Designing a nanobody against a pigeon pea UBN2 domain-containing protein

How does a binder cover an oily surface that has polar groups scattered through it? That is the problem posed by this largely helical site on the UBN2 domain-containing protein of Cajanus cajan. Leucine, isoleucine and phenylalanine lie beside amides and a glutamate, which are costly to strip of water unless they find new partners.

Target sequence: MWDTLKVTHEDTNDVKRSRRNTLTHEYELFRMNQNESIENMQKRFTHIINNLSSLGKVFPNEDLINKFLRCLSRE

Starting nanobody: QVQLQESGGGLVQPGGSLRLSCAASGRTSSSLVMGWFRQAPGKGREFVASILTGLDLTDYTDSVKGRFTISRDNAKNTMYLQMNNLKPEDTATYYCARHRPRGTITRPESYDHWGQGTQVTVSS

Predicted complex (target, then binder):
């Protein structure tokens, strides 16, 4: 939980870049899990988006809405 | 099936404000995205604003950014459009609509349920 707090200045830049890259891949691969409620799916999506925003990566709201809608399962 | 009814339109002077309401009724209305469109005489329906419920993600056409605010009260199953600093160019019939899960949120073809519309007229 505290992985963003425990680095030196140089380590902070590497950790931020690695964390941002990991979250970007999670965003790209984001999908509704089997038997997942839409509420839980929204919570997971918000977590990724908020953390990317704190690391300097933001998306237009239209893109976020369309991304979320594309990631819904058929049901 | 969802039924949608707009209210709150009227005549207002430039610079004035109106608040539109869109009440949803009928069967389970667990729509994820709701939107507002407007249609001026002789034009097609133009995207105004949308909201993704639960995430409170909102999107607006550029001409209304900073002046209009979309919101939703899930307990009342009602969506709102607060329109401030109204201009003559905002004159139109305003429609609320429910988005299907496919298609872009700015295209009217991506919406499967529409209200009957409420007239907004901005005139000095």
């Amino acid at each position: 939980m505290w992985d963003t707090l425990k680095v030196t200045h140089e380590d902070t830049n590497d950790v931020k870049r690695s964390r941002r890259n990991t979250l970007t891949h999670e965003y790209e691969l984001f999908r509704m899990n089997q038997n997942e409620s839409i509420e839980n799916m929204q919570k997971r999506f918000t977590h990724i988006i908020n953390n990317l925003s704190s690391l300097g990566k933001v998306f237009p709201n239209e893109d976020l809405i369309n991304k979320f809608l594309r990631c819904l399962s058929r049901e | 099936q969802v039924q949608l009814q707009e209210s709150g339109g009227g005549l207002v002077q430039p610079g004035g404000s109106l608040r539109l309401s869109c009440a949803a009724s009928g069967r389970t209305s667990s729509s994820l995205v709701m939107g507002w469109f407007r249609q001026a005489p002789g034009k097609g329906r133009e995207f105004v604003a949308s909201i993704l419920t639960g995430l409170d993600l909102t999107d607006y056409t550029d001409s209304v950014k900073g002046r209009f605010t979309i919101s939703r009260d899930n307990a009342k199953n009602t969506m709102y459009l607060q329109m401030n600093n109204l201009k003559p160019e905002d004159t139109a019939t305003y429609y609320c609509a429910r988005h299907r899960p496919r298609g872009t949120i700015t295209r009217p073809e991506s919406y499967d349920h529409w209200g009957q519309g409420t007239q907004v007229t901005v005139s000095s």

Every structure and outcome here is computed rather than measured, with effects on binding read from modelled complexes and the scores of their interfaces. Numbering runs sequentially along each chain and follows no antibody scheme.

At the start, the binder's CDR1 loop sets L32 against target I38 and L72, and V33 against target L69. In CDR2, L52 meets target I65 and F68, while the backbones of T53 and T58 hydrogen-bond to target Q42 and N61, respectively. CDR3 lays I105 on target E62 and I65. Each design is built from and compared with the current lead, initially this nanobody.

1. What does L55Y do in CDR2? Prediction: it is expected to hurt. The binder's leucine rests against target Q42 and F45, whereas the tyrosine version cannot be placed reliably on the target. A larger ring may fit badly here, though no trustworthy contacts are available to show it.

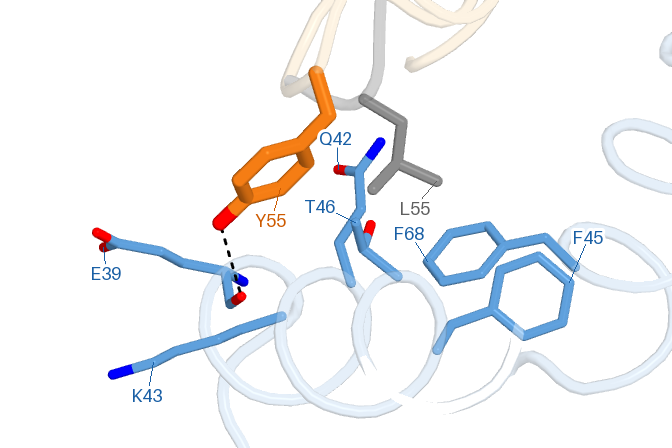
L55Y near target Q42, F45 and T46, with the old side chain gray, the new one orange and target residues blue. Dashes in these pictures mark polar contacts in a single prediction; the text goes by what most predictions agree on, which may be fewer bonds.

2. How does L57I+I105T fare? Prediction: binding is about the same, so the current lead stays. Binder I57 keeps the leucine's contacts with target L64 and I65 and adds N61. In CDR3, the smaller T105 only grazes target E62 and I65, where isoleucine sits snugly. A gain and a loss may cancel, or both changes may matter little.

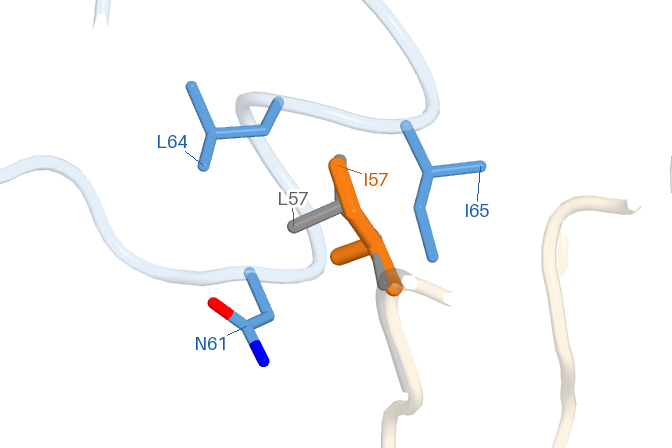
L57I beside target N61, L64 and I65.

3. What comes of P101L in CDR3? Prediction: a large gain, making this the current lead. Proline hardly reaches target L69 and L72, but leucine settles against L72, and binder T104 gains contact with target N66. The longer side chain probably buries more hydrophobic surface, and removing proline's backbone constraint may let the loop adjust.

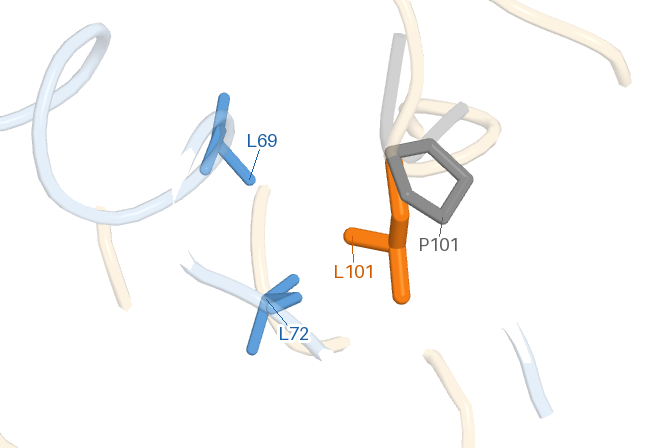
P101L with target L69 and L72.

4. Does L55I+G103S make a difference? Prediction: this is a poorer binder, and neither change is kept. Binder I55 holds on to target Q42 but loses F45. S103, like the glycine before it, only brushes target N66 and L69, and binder T104 loses its contact with N66. The thinner packing could explain the result, but the blame cannot be divided between the changes.

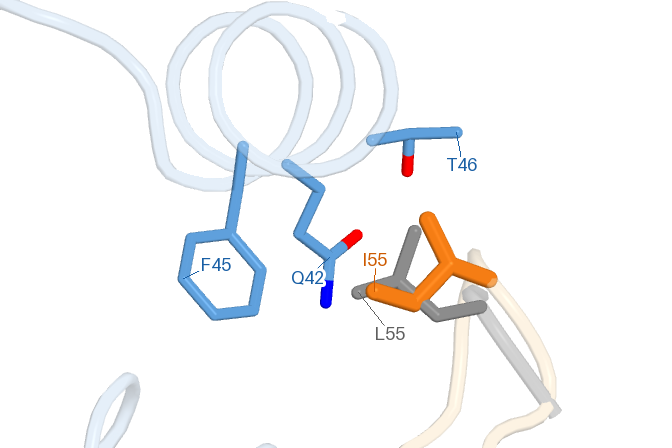
L55I beside target Q42, F45 and T46.

5. What about an aromatic ring, with L101F? Prediction: binding is far weaker, so L101 stays. Both side chains lie against target L72, and the contacts alone do not explain the drop. Perhaps a flat, rigid ring suits this spot less well than leucine's smaller branched tip.

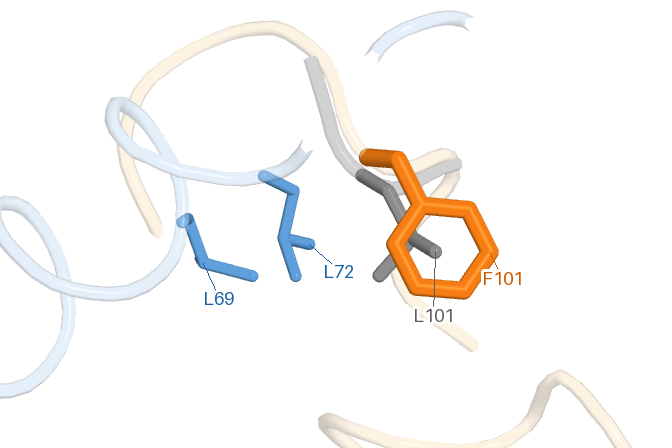
L101F with target L69 and L72.

6. How does D59Y in CDR2 compare? Prediction: it is about level by the score and is not adopted. The binder's aspartate sits close to target E62, like charge against like. Tyrosine keeps the contact, removes the repulsion and forms a hydrogen bond to E62. That attractive chemistry may earn little because water already satisfies the glutamate.

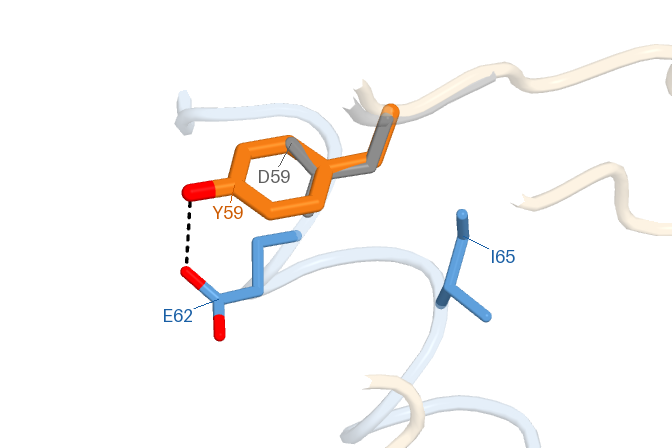
D59Y near target E62 and I65.

7. What follows from T53I in CDR2? Prediction: it is expected to help, and it joins P101L in the current lead. The hydrogen bond to target Q42 comes from the binder's backbone and survives the swap. Elsewhere, binder L32 regains a contact with target L72 that had lapsed since the start. The benefit may therefore be indirect, arising from how the loops sit.

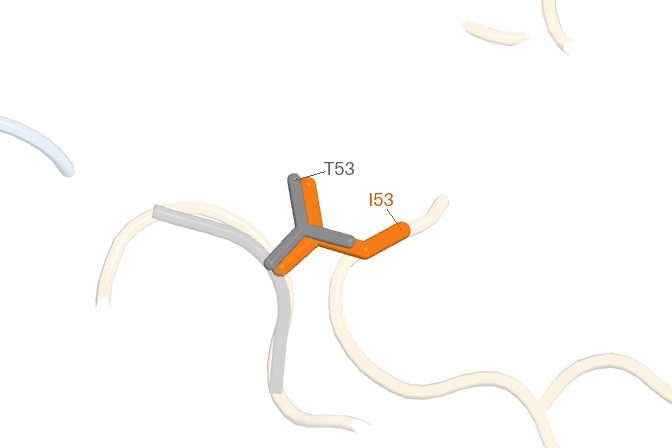
T53I, with no target residue close enough to be drawn.

8. Where does I105F+T106R leave the design? Prediction: essentially unchanged, and the pair is set aside. Binder F105 retains contact with target E62 and I65 and the backbone hydrogen bond to N66, and now also leans on N66. R106 forms a salt bridge with target E62, which threonine scarcely reaches. The cost of desolvating charges and ordering a long side chain may offset these additions.

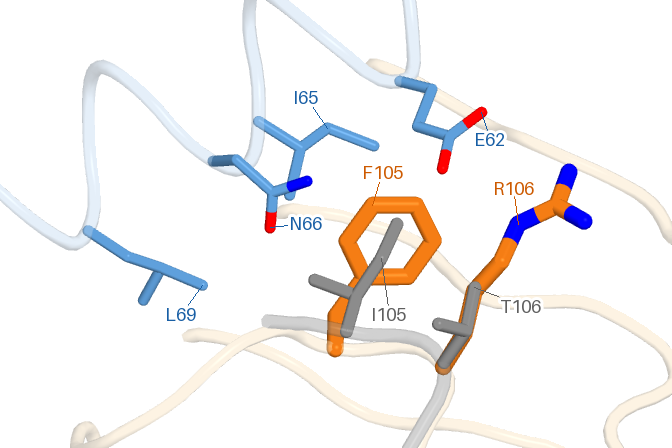
I105F+T106R with target E62, I65, N66 and L69.

9. What happens with G54D+L57K in CDR2? Prediction: a large loss. In the current lead, G54 skims target Q42 and L57 covers target L64 and I65, while the variant has no dependable binding geometry. Putting lysine's charge on hydrophobic residues is a plausible cause, as is replacing a flexible glycine, and this design cannot separate them.

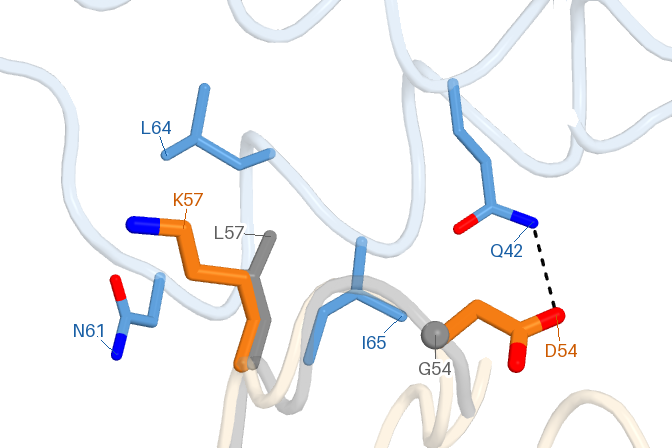
G54D+L57K near target Q42, N61, L64 and I65.

10. What is the effect of L55I+L57I? Prediction: it is superior by the score and becomes the current lead. Binder position 55 touches target Q42 before and after, while I57 adds target N61 to L64 and I65. That wider contact may help, but neither change is isolated. Both appear in earlier designs that bring no gain, which suggests that the accompanying changes matter.

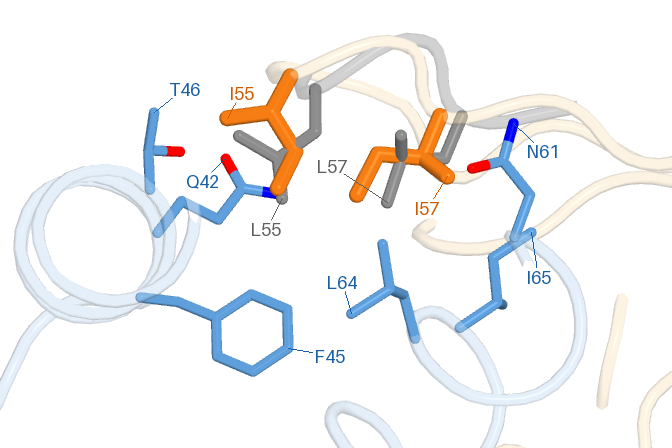
L55I+L57I with target Q42, F45, T46, N61, L64 and I65.

11. How does I55H turn out? Prediction: a far poorer binder, so I55 remains. Histidine preserves the contact with target Q42 and adds T46, so lost contacts cannot explain the outcome. Its polar ring may be partly buried without a hydrogen bond in return.

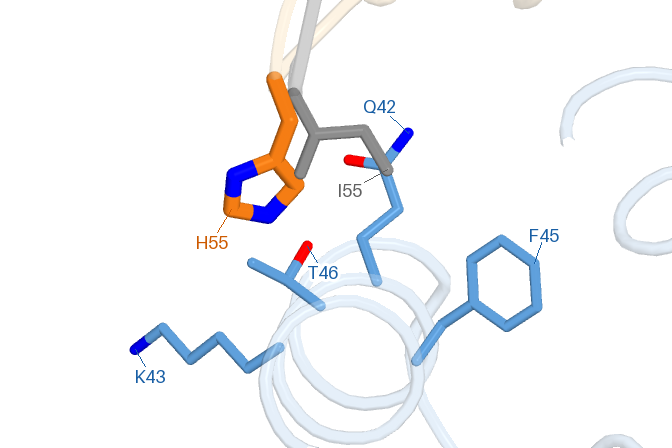
I55H beside target Q42, K43, F45 and T46.

12. What do the acids of I57D+I105E do? Prediction: they are expected to hurt badly. Binder I57 lies on target N61, L64 and I65, and I105 on target E62, I65 and N66. With both replaced, the nanobody's placement becomes uncertain. Carboxylates probably make poor covers for target I65 and may be repelled by E62, though their separate effects are unknown.

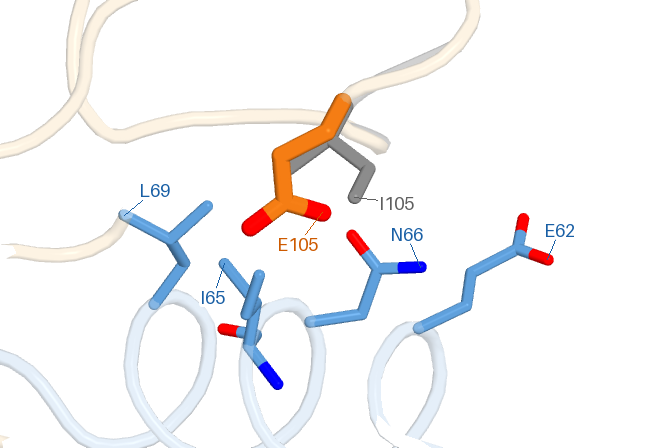
I105E, with the variant laid onto the earlier design's pose, near target E62, I65, N66 and L69.

13. And T58W+T104Y? Prediction: binding is weaker, and both threonines stay. Binder W58 keeps the backbone hydrogen bond to target N61, and Y104 touches target N66 as threonine does. The rings add bulk without finding new partners, but the contacts offer no clear reason for the loss.

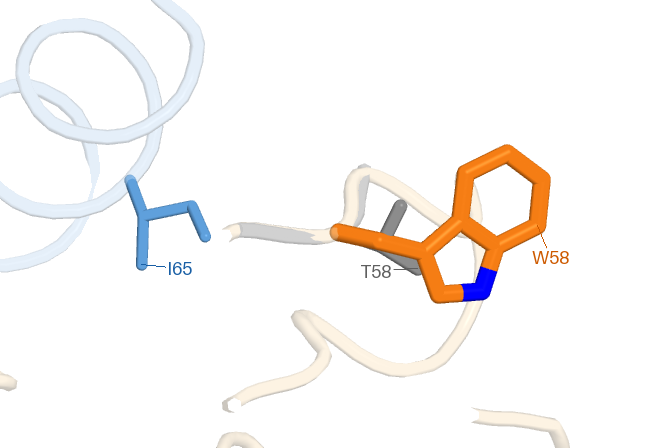
T58W near target I65.

14. How does the interface respond to L32D+S50R? Prediction: the design is far inferior by the score. In the current lead, L32 nestles against target F68 and L72, and S50 only just reaches target I65. The variant yields no reliable arrangement of the complex. Either new charge could be unwelcome beside these hydrophobic residues, and arginine may also lack room.

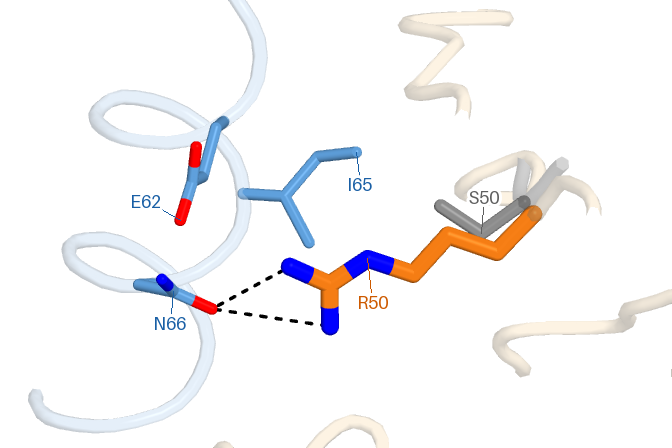
S50R with target E62, I65 and N66.

15. What does I55D bring? Prediction: a loss, leaving the current lead in place. Like isoleucine, the binder's aspartate contacts target Q42, and it adds a hydrogen bond to target T46. That bond presumably fails to repay the cost of drawing a carboxylate out of water.

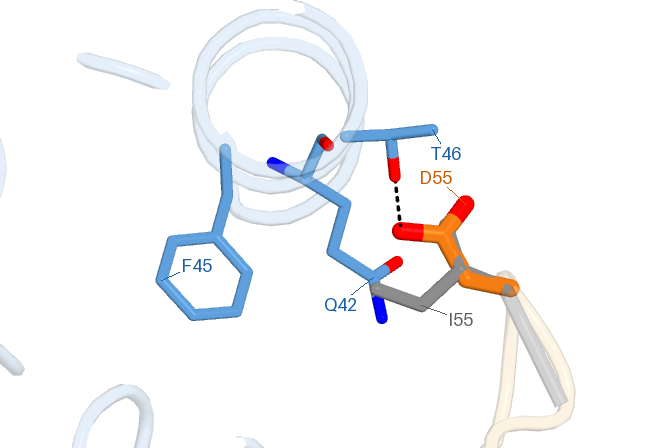
I55D beside target Q42, F45 and T46.

16. What results from D59R+I105V? Prediction: much weaker binding. Binder R59 removes the like-charge pairing and still touches target E62, but forms no salt bridge. V105 gives up isoleucine's close fit on target E62, I65 and N66, along with the backbone hydrogen bond to N66. Binder L52, H99 and T104 also lose their contacts with target I65, L69 and N66, respectively. The interface seems to loosen broadly, and either change could be responsible.

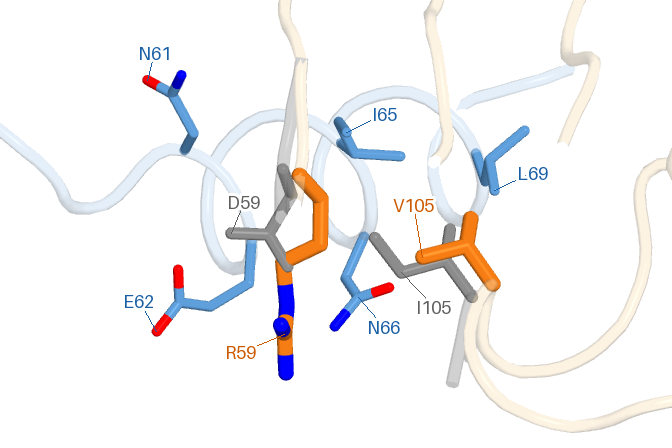
D59R+I105V with target N61, E62, I65, N66 and L69.

17. What if G54Q gives the glycine position a side chain? Prediction: it is expected to hurt greatly. Glutamine presses against target Q42, which glycine only skims, while binder I55 loses its own contact there. Binder L32 and V33 gain contacts with target I38 and I65, respectively, suggesting that the nanobody shifts into a less favorable fit.

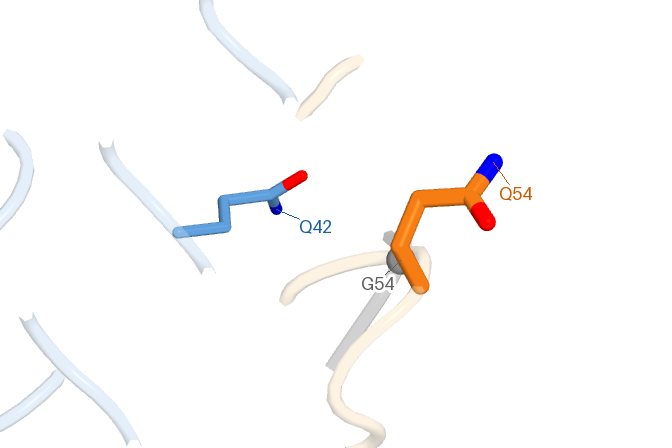
G54Q beside target Q42.

18. How does G54R compare? Prediction: it is far inferior by the score, and G54 stays. Arginine, like glycine, makes only glancing contact with target Q42, so the contacts leave the loss unexplained. Since every design replacing this glycine fares far worse, the loop may need a backbone shape that glycine adopts most easily.

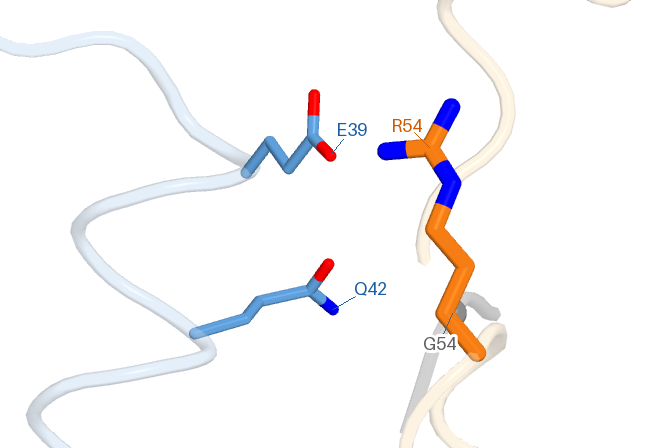
G54R near target E39 and Q42.

The best design overall is design 10, which carries T53I+L55I+L57I+P101L. It is a far better predicted binder than the starting nanobody, and its interface is modelled with confidence.

Final sequence: QVQLQESGGGLVQPGGSLRLSCAASGRTSSSLVMGWFRQAPGKGREFVASILIGIDITDYTDSVKGRFTISRDNAKNTMYLQMNNLKPEDTATYYCARHRLRGTITRPESYDHWGQGTQVTVSS

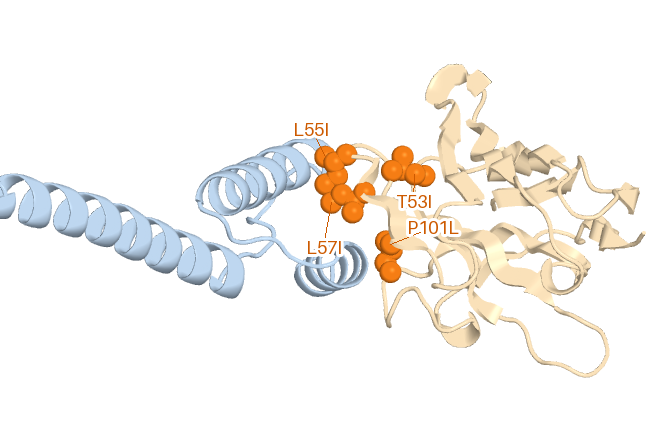
The whole final complex, with the target pale blue, the binder pale orange and the side chains that differ from the start as orange spheres.

So what does this target want? The predictions favor medium-sized aliphatic side chains over its hydrophobic surface. Binder L32 covers target F68 and L72, V33 and H99 meet target L69, and L52, I57 and I105 gather around target I65. The clearest single gain is leucine at binder position 101, against target L72, where it is strongly preferred to proline or phenylalanine.

Around the polar residues, the predictions favor isoleucine at binder positions 53 and 55, the latter together with I57, and glycine at 54. Backbone hydrogen bonds join binder I53, T58 and I105 to target Q42, N61 and N66, respectively, and binder T104 also rests on N66. Designs that add a hydrogen bond or salt bridge to target E62 show no net predicted gain.

The models argue against replacing binder G54, putting tyrosine, histidine or aspartate at 55, and placing large rings at 58 and 104 together. Paired changes that bring charge to the hydrophobic surface also fare badly. At this site, a close nonpolar fit appears to count for more than extra bulk or extra polar bonds.